Q: The target is aminoacrylate peracid reductase, a bacterial protein, and the binder is an antibody Fv made of a heavy-chain and a light-chain variable domain. Here are the sequences.
Target: MTIQRHEPTPILSNAVEHGNTVYLAGIVADDPSADVKGQTQQILARIDALLARCGSDKSRILSAQIWLTDIGNRAAMNEVWSAWVDPKNLPVRACVESKLADPRLLVEIMVTAAK
Starting design: VH: EVQLVESGGGLIQPGGSLRLSCVVSGFPIKLLLLSWIRQAPGKGLEWVSVINVSGNTKYADSVKGRFTISRDSSQNTLYLQMNSLRAEDTAVYYCARVGRTSLAWGQGTLVTVSS VL: DIQMTQSPSPLSASVGDRVTITCQASQDIPFFLNWYQQKPGKAPKLLIHDADILEAGVPSRFSGSGSGTDFTFTISSLQPEDIATYYCQQNLDTRLTFGGGTKVEIK
How does this design sit on the target?

A: Residues are numbered sequentially along each chain. No experiment informs what follows: the structures, and every effect on binding, are computed predictions.

The heavy chain covers an acidic target loop, Asp30 to Asp35, and the helix after it. Heavy-chain Leu31 rests on target Gln41 and Gln42, and Leu33 on Asp31. Asn52 hydrogen-bonds to Ser33, and the Ser54 side chain to the backbone of Asp35. Val53 bonds to Asp31 through its own backbone, while its side chain touches Asp31, Ala34, Gly38 and Gln42. Arg97 forms a salt bridge with Asp30, which Arg100 also contacts. The light chain covers a second target loop: Phe32 lies against Asp102 and Arg104, Leu92 touches Arg104, and the Asn91 backbone hydrogen-bonds to Arg104.

Q: What happens with heavy-chain p.Asn52Asp/light-chain p.Phe32Leu?

A: Predicted binding is sharply reduced, and the model no longer places the binder reliably. In the working design, heavy-chain Asn52 hydrogen-bonds to target Ser33, and light-chain Phe32 covers Asp102 and Arg104. Aspartate adds negative charge beside an already acidic loop, which may be part of the problem, but leucine also removes an aromatic ring. The two mutations can't be separated here.

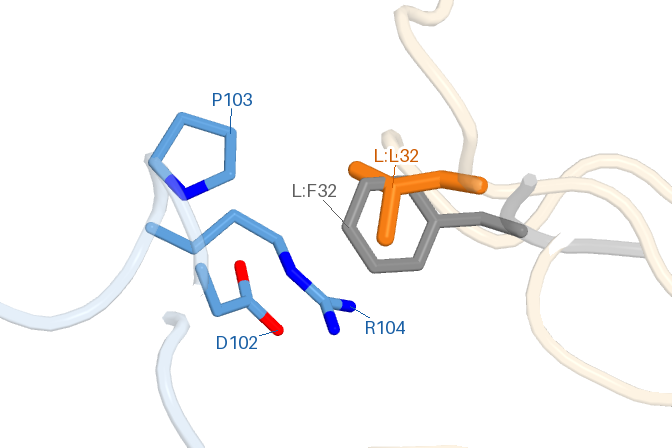
Light-chain p.Phe32Leu, with the old side chain in gray, the new one in orange and target residues Asp102, Pro103 and Arg104 in blue. In every panel, a dashed line is a polar contact in that particular model; the text follows the consensus of the predictions, so the two can differ.

Q: And heavy-chain p.Val53Pro/light-chain p.Asn91Ser?

A: This mutant also has sharply reduced predicted binding, with no dependable placement. Both positions use their backbones: heavy-chain Val53 to reach target Asp31, light-chain Asn91 to reach Arg104. Val53 also fills space against Asp31, Ala34, Gly38 and Gln42. Proline's ring restricts the backbone, so it is plausibly a poor choice where the backbone makes a contact, though the light-chain mutation may contribute too.

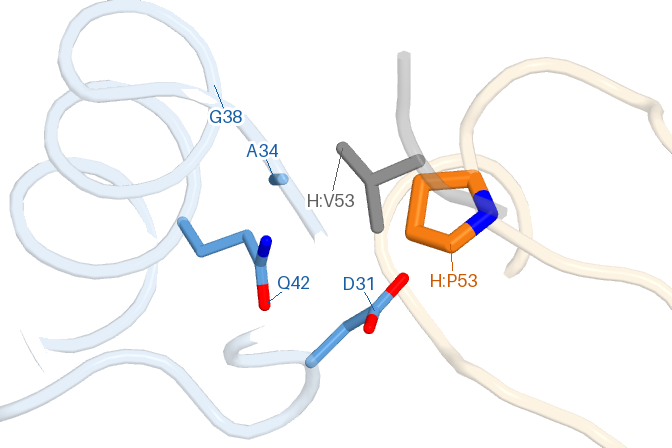
Heavy-chain p.Val53Pro near target residues Asp31, Ala34, Gly38 and Gln42.

Q: Next, a single mutation: heavy-chain p.Arg100Glu?

A: Predicted binding falls steeply, and the interface can't be modelled with confidence. Heavy-chain Arg100 makes backbone hydrogen bonds to both the backbone and the side chain of target Asp30, and it lies against Asp30, Pro32 and Leu105. Glutamate reverses the charge next to Asp30, so repulsion between two acids is the likely reason. With only one mutation, the loss belongs to this position.

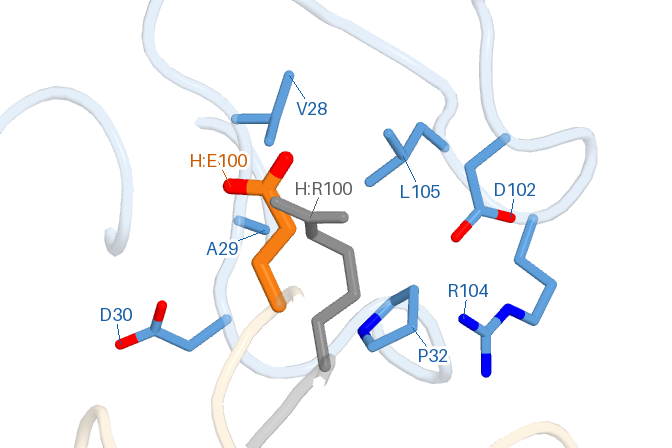
Heavy-chain p.Arg100Glu among target residues Val28, Ala29, Asp30, Pro32, Asp102, Arg104 and Leu105.

Q: What about heavy-chain p.Leu33Ile/p.Ser54Glu/p.Val98Arg?

A: Much reduced predicted binding again, without a trustworthy pose. In the working design, heavy-chain Leu33 touches target Asp31, the Ser54 side chain hydrogen-bonds to the backbone of Asp35, and Val98 makes only slight contact with Asp30. Glutamate at 54 would put an acid close to Asp35, an unfavorable pairing in principle. Whether that outweighs the other two mutations is unknown.

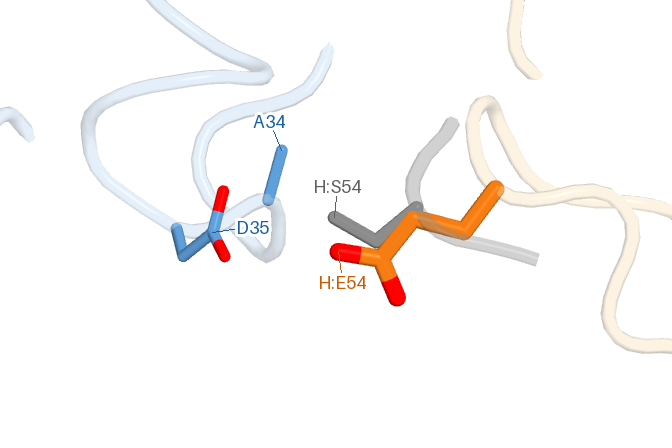
Heavy-chain p.Ser54Glu beside target residues Ala34 and Asp35.

Q: On the light chain, how does p.Phe31Trp/p.Leu92Phe do?

A: Predicted binding is improved, and this mutant becomes the working design. Light-chain Phe31 had no steady contact with the target; Trp31 now lies against target Pro103. Phe92 stays on Arg104, as Leu92 did. Larger aromatic surfaces probably suit this loop, where a proline and an arginine's long side chain offer something to cover. The mutations arrive together, so the gain can't be assigned to either one.

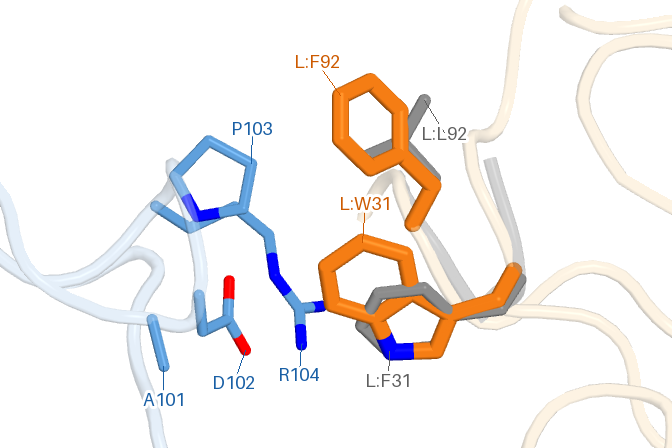
Light-chain p.Phe31Trp/p.Leu92Phe with target residues Ala101, Asp102, Pro103 and Arg104.

Q: Now heavy-chain p.Leu33Ile/p.Asn52Asp/p.Ser54Tyr?

A: The prediction is strongly reduced binding, and the binder's position becomes uncertain. Before the change, heavy-chain Asn52 hydrogen-bonds to both the side chain and backbone of target Ser33, Leu33 touches Asp31, and Ser54 bonds to the backbone of Asp35. Aspartate again brings negative charge to the acidic loop, a possible cause, but tyrosine is also far bulkier than serine. The mutant doesn't tell these apart.

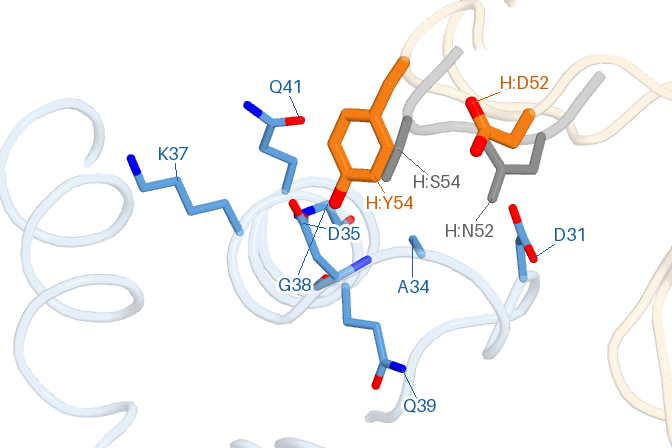
Heavy-chain p.Asn52Asp/p.Ser54Tyr, laid onto the earlier design's pose, with target residues Asp31, Ala34, Asp35, Lys37, Gly38, Gln39 and Gln41.

Q: Does heavy-chain p.Leu33Phe, on its own, change anything?

A: It gives reduced predicted binding, though the drop is less severe than a collapse of the interface. Heavy-chain Phe33 still touches target Asp31, just as Leu33 does, so the contacts don't explain the result. The larger ring may simply fit less well.

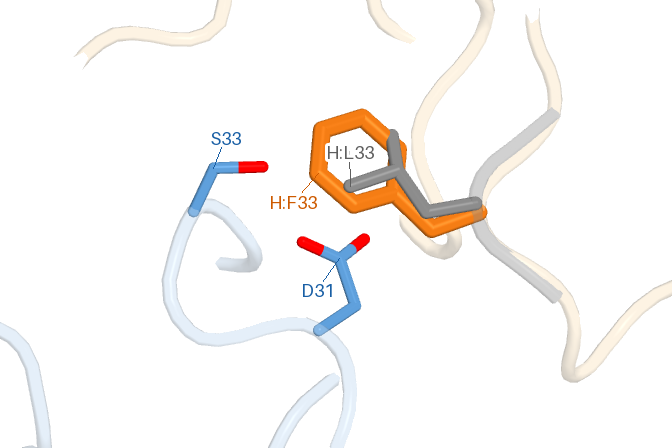
Heavy-chain p.Leu33Phe near target residues Asp31 and Ser33.

Q: And heavy-chain p.Leu33Trp/p.Asn52Leu/p.Arg100Lys?

A: Predicted binding is sharply reduced, with no reliable placement. Three contacts are disturbed at once: heavy-chain Leu33 on target Asp31, the Asn52 hydrogen bonds to Ser33, and Arg100 around Asp30 and Pro32. Leucine at 52 has no polar side-chain group to replace asparagine's bonds, which is one plausible cost. Lysine keeps the positive charge at 100, but this combination can't show whether it would serve there alone.

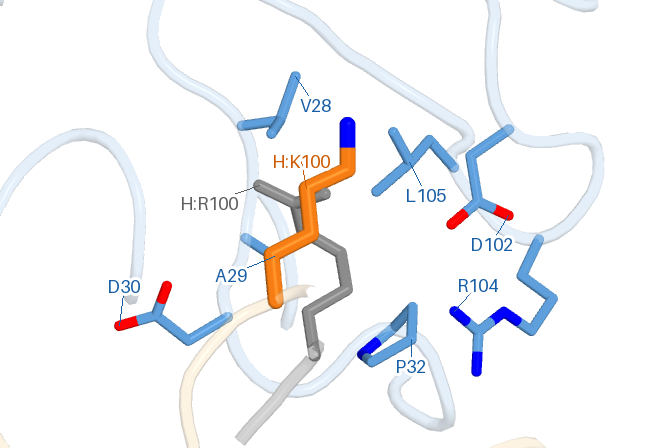
Heavy-chain p.Arg100Lys with target residues Val28, Ala29, Asp30, Pro32, Asp102, Arg104 and Leu105.

Q: What of heavy-chain p.Leu33Lys/light-chain p.Asn91Trp/p.Thr94Asn?

A: Here too predicted binding drops heavily and the pose is lost. Heavy-chain Leu33 rests on target Asp31, the light-chain Asn91 backbone bonds to Arg104, and light-chain Thr94 only grazes Ser33. Lysine near Asp31 might look attractive on charge alone, so charge doesn't account for the loss. Nothing in the contacts identifies which mutation is responsible.

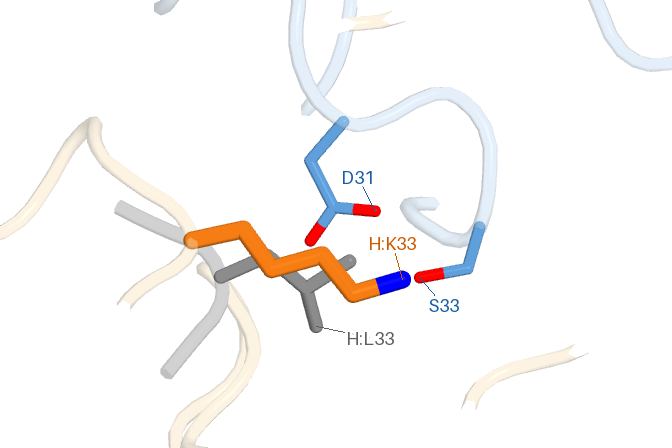
Heavy-chain p.Leu33Lys near target residues Asp31 and Ser33.

Q: How about heavy-chain p.Val53Ala/light-chain p.Phe32Tyr/p.Asn91Tyr?

A: Predicted binding is greatly reduced, even though the binder is still placed and some contacts are added. Light-chain Tyr32 keeps Phe32's contacts with target Asp102, Pro103 and Arg104 and adds a hydrogen bond to Asp102. Tyr91 keeps the backbone bond to Arg104 and also touches it. Heavy-chain Ala53 keeps its backbone bond to Asp31 but no longer reaches Gln42. That smaller side chain may matter, but the mutant doesn't isolate it.

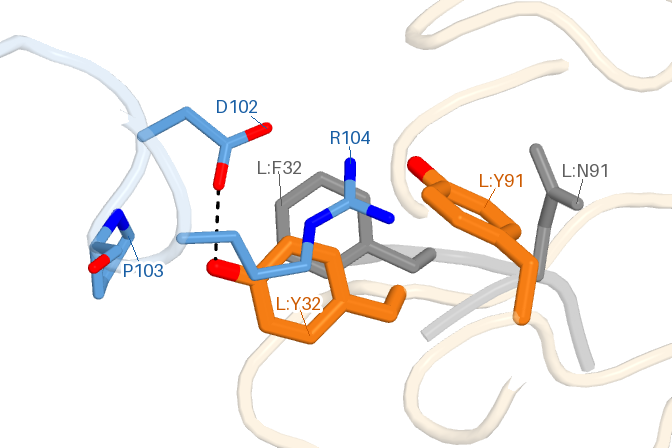
Light-chain p.Phe32Tyr/p.Asn91Tyr with target residues Asp102, Pro103 and Arg104.

Q: Then heavy-chain p.Arg100Asn/light-chain p.Asn91Glu?

A: Binding is predicted to be reduced, and the working design stays in place. Heavy-chain Asn100 keeps the backbone hydrogen bonds to target Asp30 and gains a bond to Arg104, but loses contact with Pro32. Light-chain Glu91 preserves the backbone bond to Arg104, and Trp31 now touches Asp102. Losing arginine's positive charge beside Asp30 is a reasonable explanation, with the light-chain mutation as a possible contributor.

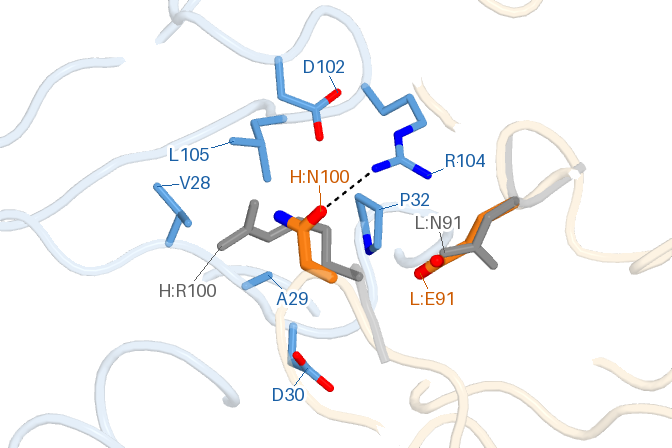
Heavy-chain p.Arg100Asn/light-chain p.Asn91Glu among target residues Val28, Ala29, Asp30, Pro32, Asp102, Arg104 and Leu105.

Q: Consider light-chain p.Phe32His by itself.

A: The mutant has sharply reduced predicted binding. Light-chain His32 gains a hydrogen bond to target Asp102 and stays against Arg104, but phenylalanine's contact with Pro103 and its packing against Asp102 disappear. The likely reason is that histidine is smaller and more polar, so the new bond doesn't make up for the lost coverage.

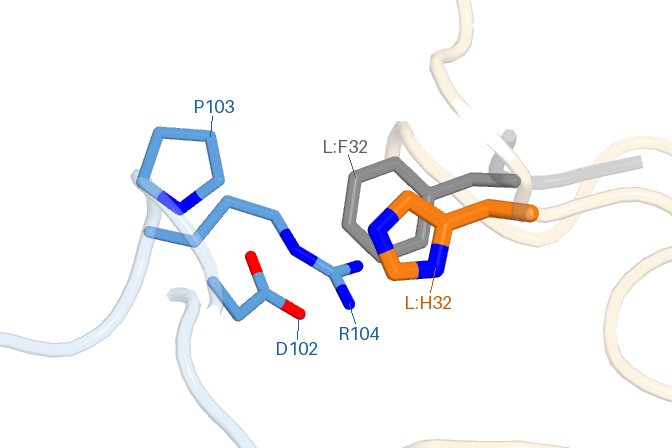
Light-chain p.Phe32His with target residues Asp102, Pro103 and Arg104.

Q: And heavy-chain p.Arg100Ser/light-chain p.Asn91Asp?

A: Predicted binding is strongly reduced. Heavy-chain Ser100 gains side-chain hydrogen bonds to the backbones of target Ala29 and Asp30, and heavy-chain Thr101 gains one to Asp30. Light-chain Asp91 keeps the backbone bond to Arg104. Against that, position 100 no longer packs against Asp30, and heavy-chain Ser54 loses its bond to Asp35. Loss of the positive charge at 100 may again weigh more than the added bonds, although two mutations are involved.

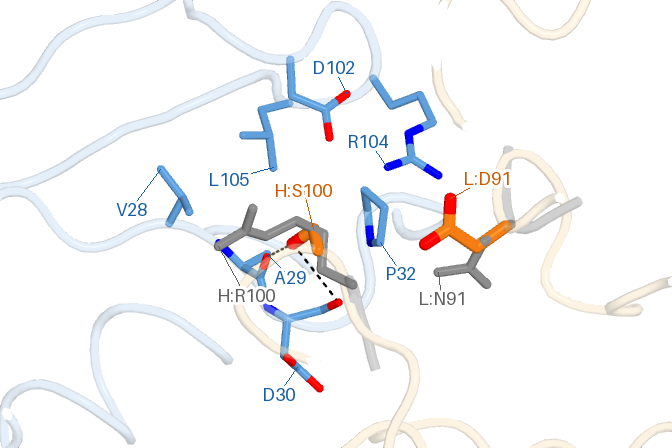
Heavy-chain p.Arg100Ser/light-chain p.Asn91Asp among target residues Val28, Ala29, Asp30, Pro32, Asp102, Arg104 and Leu105.

Q: What does heavy-chain p.Ser54Asn do?

A: It improves predicted binding and becomes the working design. Heavy-chain Asn54 keeps serine's side-chain hydrogen bond to the backbone of target Asp35, adds one to the Asp35 side chain, and touches Ala34. Asparagine is longer than serine and uncharged, so it can probably reach further without repelling the acid. As a lone mutation, it earns the credit.

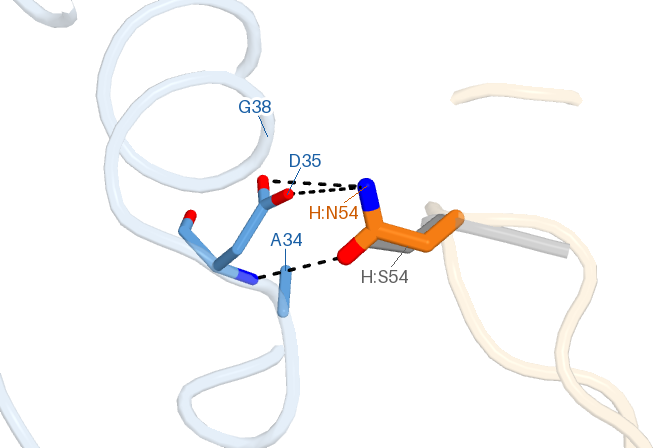
Heavy-chain p.Ser54Asn beside target residues Ala34, Asp35 and Gly38.

Q: And heavy-chain p.Val53Leu?

A: Predicted binding is much reduced by this single mutation. Heavy-chain Leu53 still touches target Ala34 and Gln42, and now Gly38, but loses both its backbone bond and its packing on Asp31. Nearby, heavy-chain Leu31 leaves Gln41, Asn54 loses its bond to the Asp35 backbone, and Arg100 gives up a salt bridge with Asp102 while gaining a backbone bond to Arg104. Leucine's extra size probably disturbs a close fit.

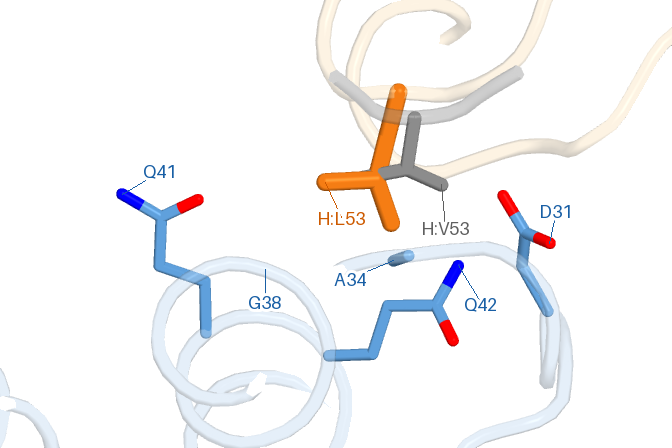
Heavy-chain p.Val53Leu near target residues Asp31, Ala34, Gly38, Gln41 and Gln42.

Q: Next, heavy-chain p.Thr57Ile/p.Thr101Met/p.Leu103Phe?

A: Predicted binding is improved, so this mutant is the new working design. Heavy-chain positions 57 and 103 have no steady target contact before or after. Met101 and the unchanged Ser102 each gain a backbone hydrogen bond to target Asp30, while Arg100 comes close to Arg104, a like-charge pairing. The new bonds may help, but they don't show what each side chain contributes, and the three mutations share the credit.

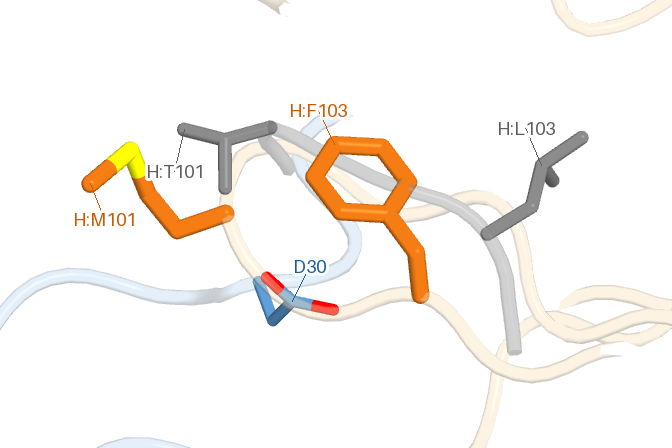
Heavy-chain p.Thr101Met/p.Leu103Phe near target Asp30, with the old binder laid onto the new pose.

Q: And heavy-chain p.Ser102Lys?

A: Predicted binding is essentially unchanged, and the mutation isn't carried forward. Heavy-chain Lys102 keeps the backbone bond to target Asp30, touches that residue, and forms a salt bridge with Glu7. It also sits near positively charged Arg46, so attraction and repulsion may roughly cancel.

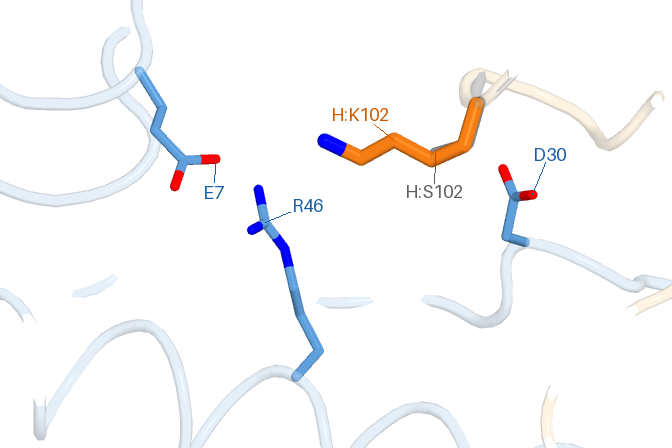
Heavy-chain p.Ser102Lys with target residues Glu7, Asp30 and Arg46.

Q: Which design is best overall, then?

A: It is the working design from before p.Ser102Lys, carrying heavy-chain p.Ser54Asn/p.Thr57Ile/p.Thr101Met/p.Leu103Phe and light-chain p.Phe31Trp/p.Leu92Phe. Its predicted binding is greatly improved over the starting design, and its interface is modelled with confidence.
Final design: VH: EVQLVESGGGLIQPGGSLRLSCVVSGFPIKLLLLSWIRQAPGKGLEWVSVINVNGNIKYADSVKGRFTISRDSSQNTLYLQMNSLRAEDTAVYYCARVGRMSFAWGQGTLVTVSS VL: DIQMTQSPSPLSASVGDRVTITCQASQDIPWFLNWYQQKPGKAPKLLIHDADILEAGVPSRFSGSGSGTDFTFTISSLQPEDIATYYCQQNFDTRLTFGGGTKVEIK

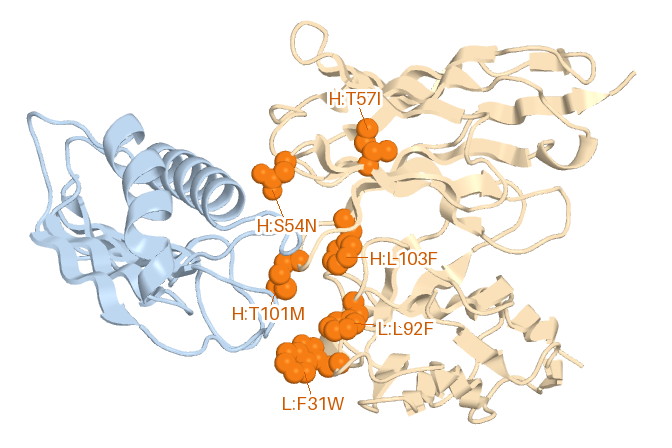
The whole final complex, with the target in pale blue, the binder in pale orange and the side chains that differ from the start as orange spheres.

Q: What does this target want from a binder?

A: The predictions favor a heavy chain that answers the acidic loop with positive charge and neutral polar groups. Arginine suits heavy-chain position 100: glutamate fails there alone, and asparagine, serine and lysine appear only in losing combinations. Arg97 pairs with target Asp30 throughout but is never varied. At 54, asparagine is the clearest single gain; glutamate and tyrosine occur only in losing groups. Asparagine at 52 is worth keeping, though its replacements, aspartate and leucine, were never tested alone.

Fit matters too. Valine is favored at heavy-chain 53, where leucine alone is harmful and alanine and proline lose in company. Leucine is favored at 33, where phenylalanine alone is worse and isoleucine, tryptophan and lysine fare badly in combinations.

For the loop around target Pro103 and Arg104, the light chain should offer aromatic surface. Phenylalanine at 32 looks important, since histidine alone is costly; leucine and tyrosine lose only alongside other mutations. Tryptophan at 31 and phenylalanine at 92 help as a pair. Asparagine at 91 is a cautious choice: its contact comes from the backbone, and every replacement was tested with other mutations.

The main things to avoid are added acids facing the acidic loop, changes of size at heavy-chain 53, and trading broad contact for one new hydrogen bond. Several losing mutants gain such bonds, so a longer contact list alone doesn't signal better predicted binding.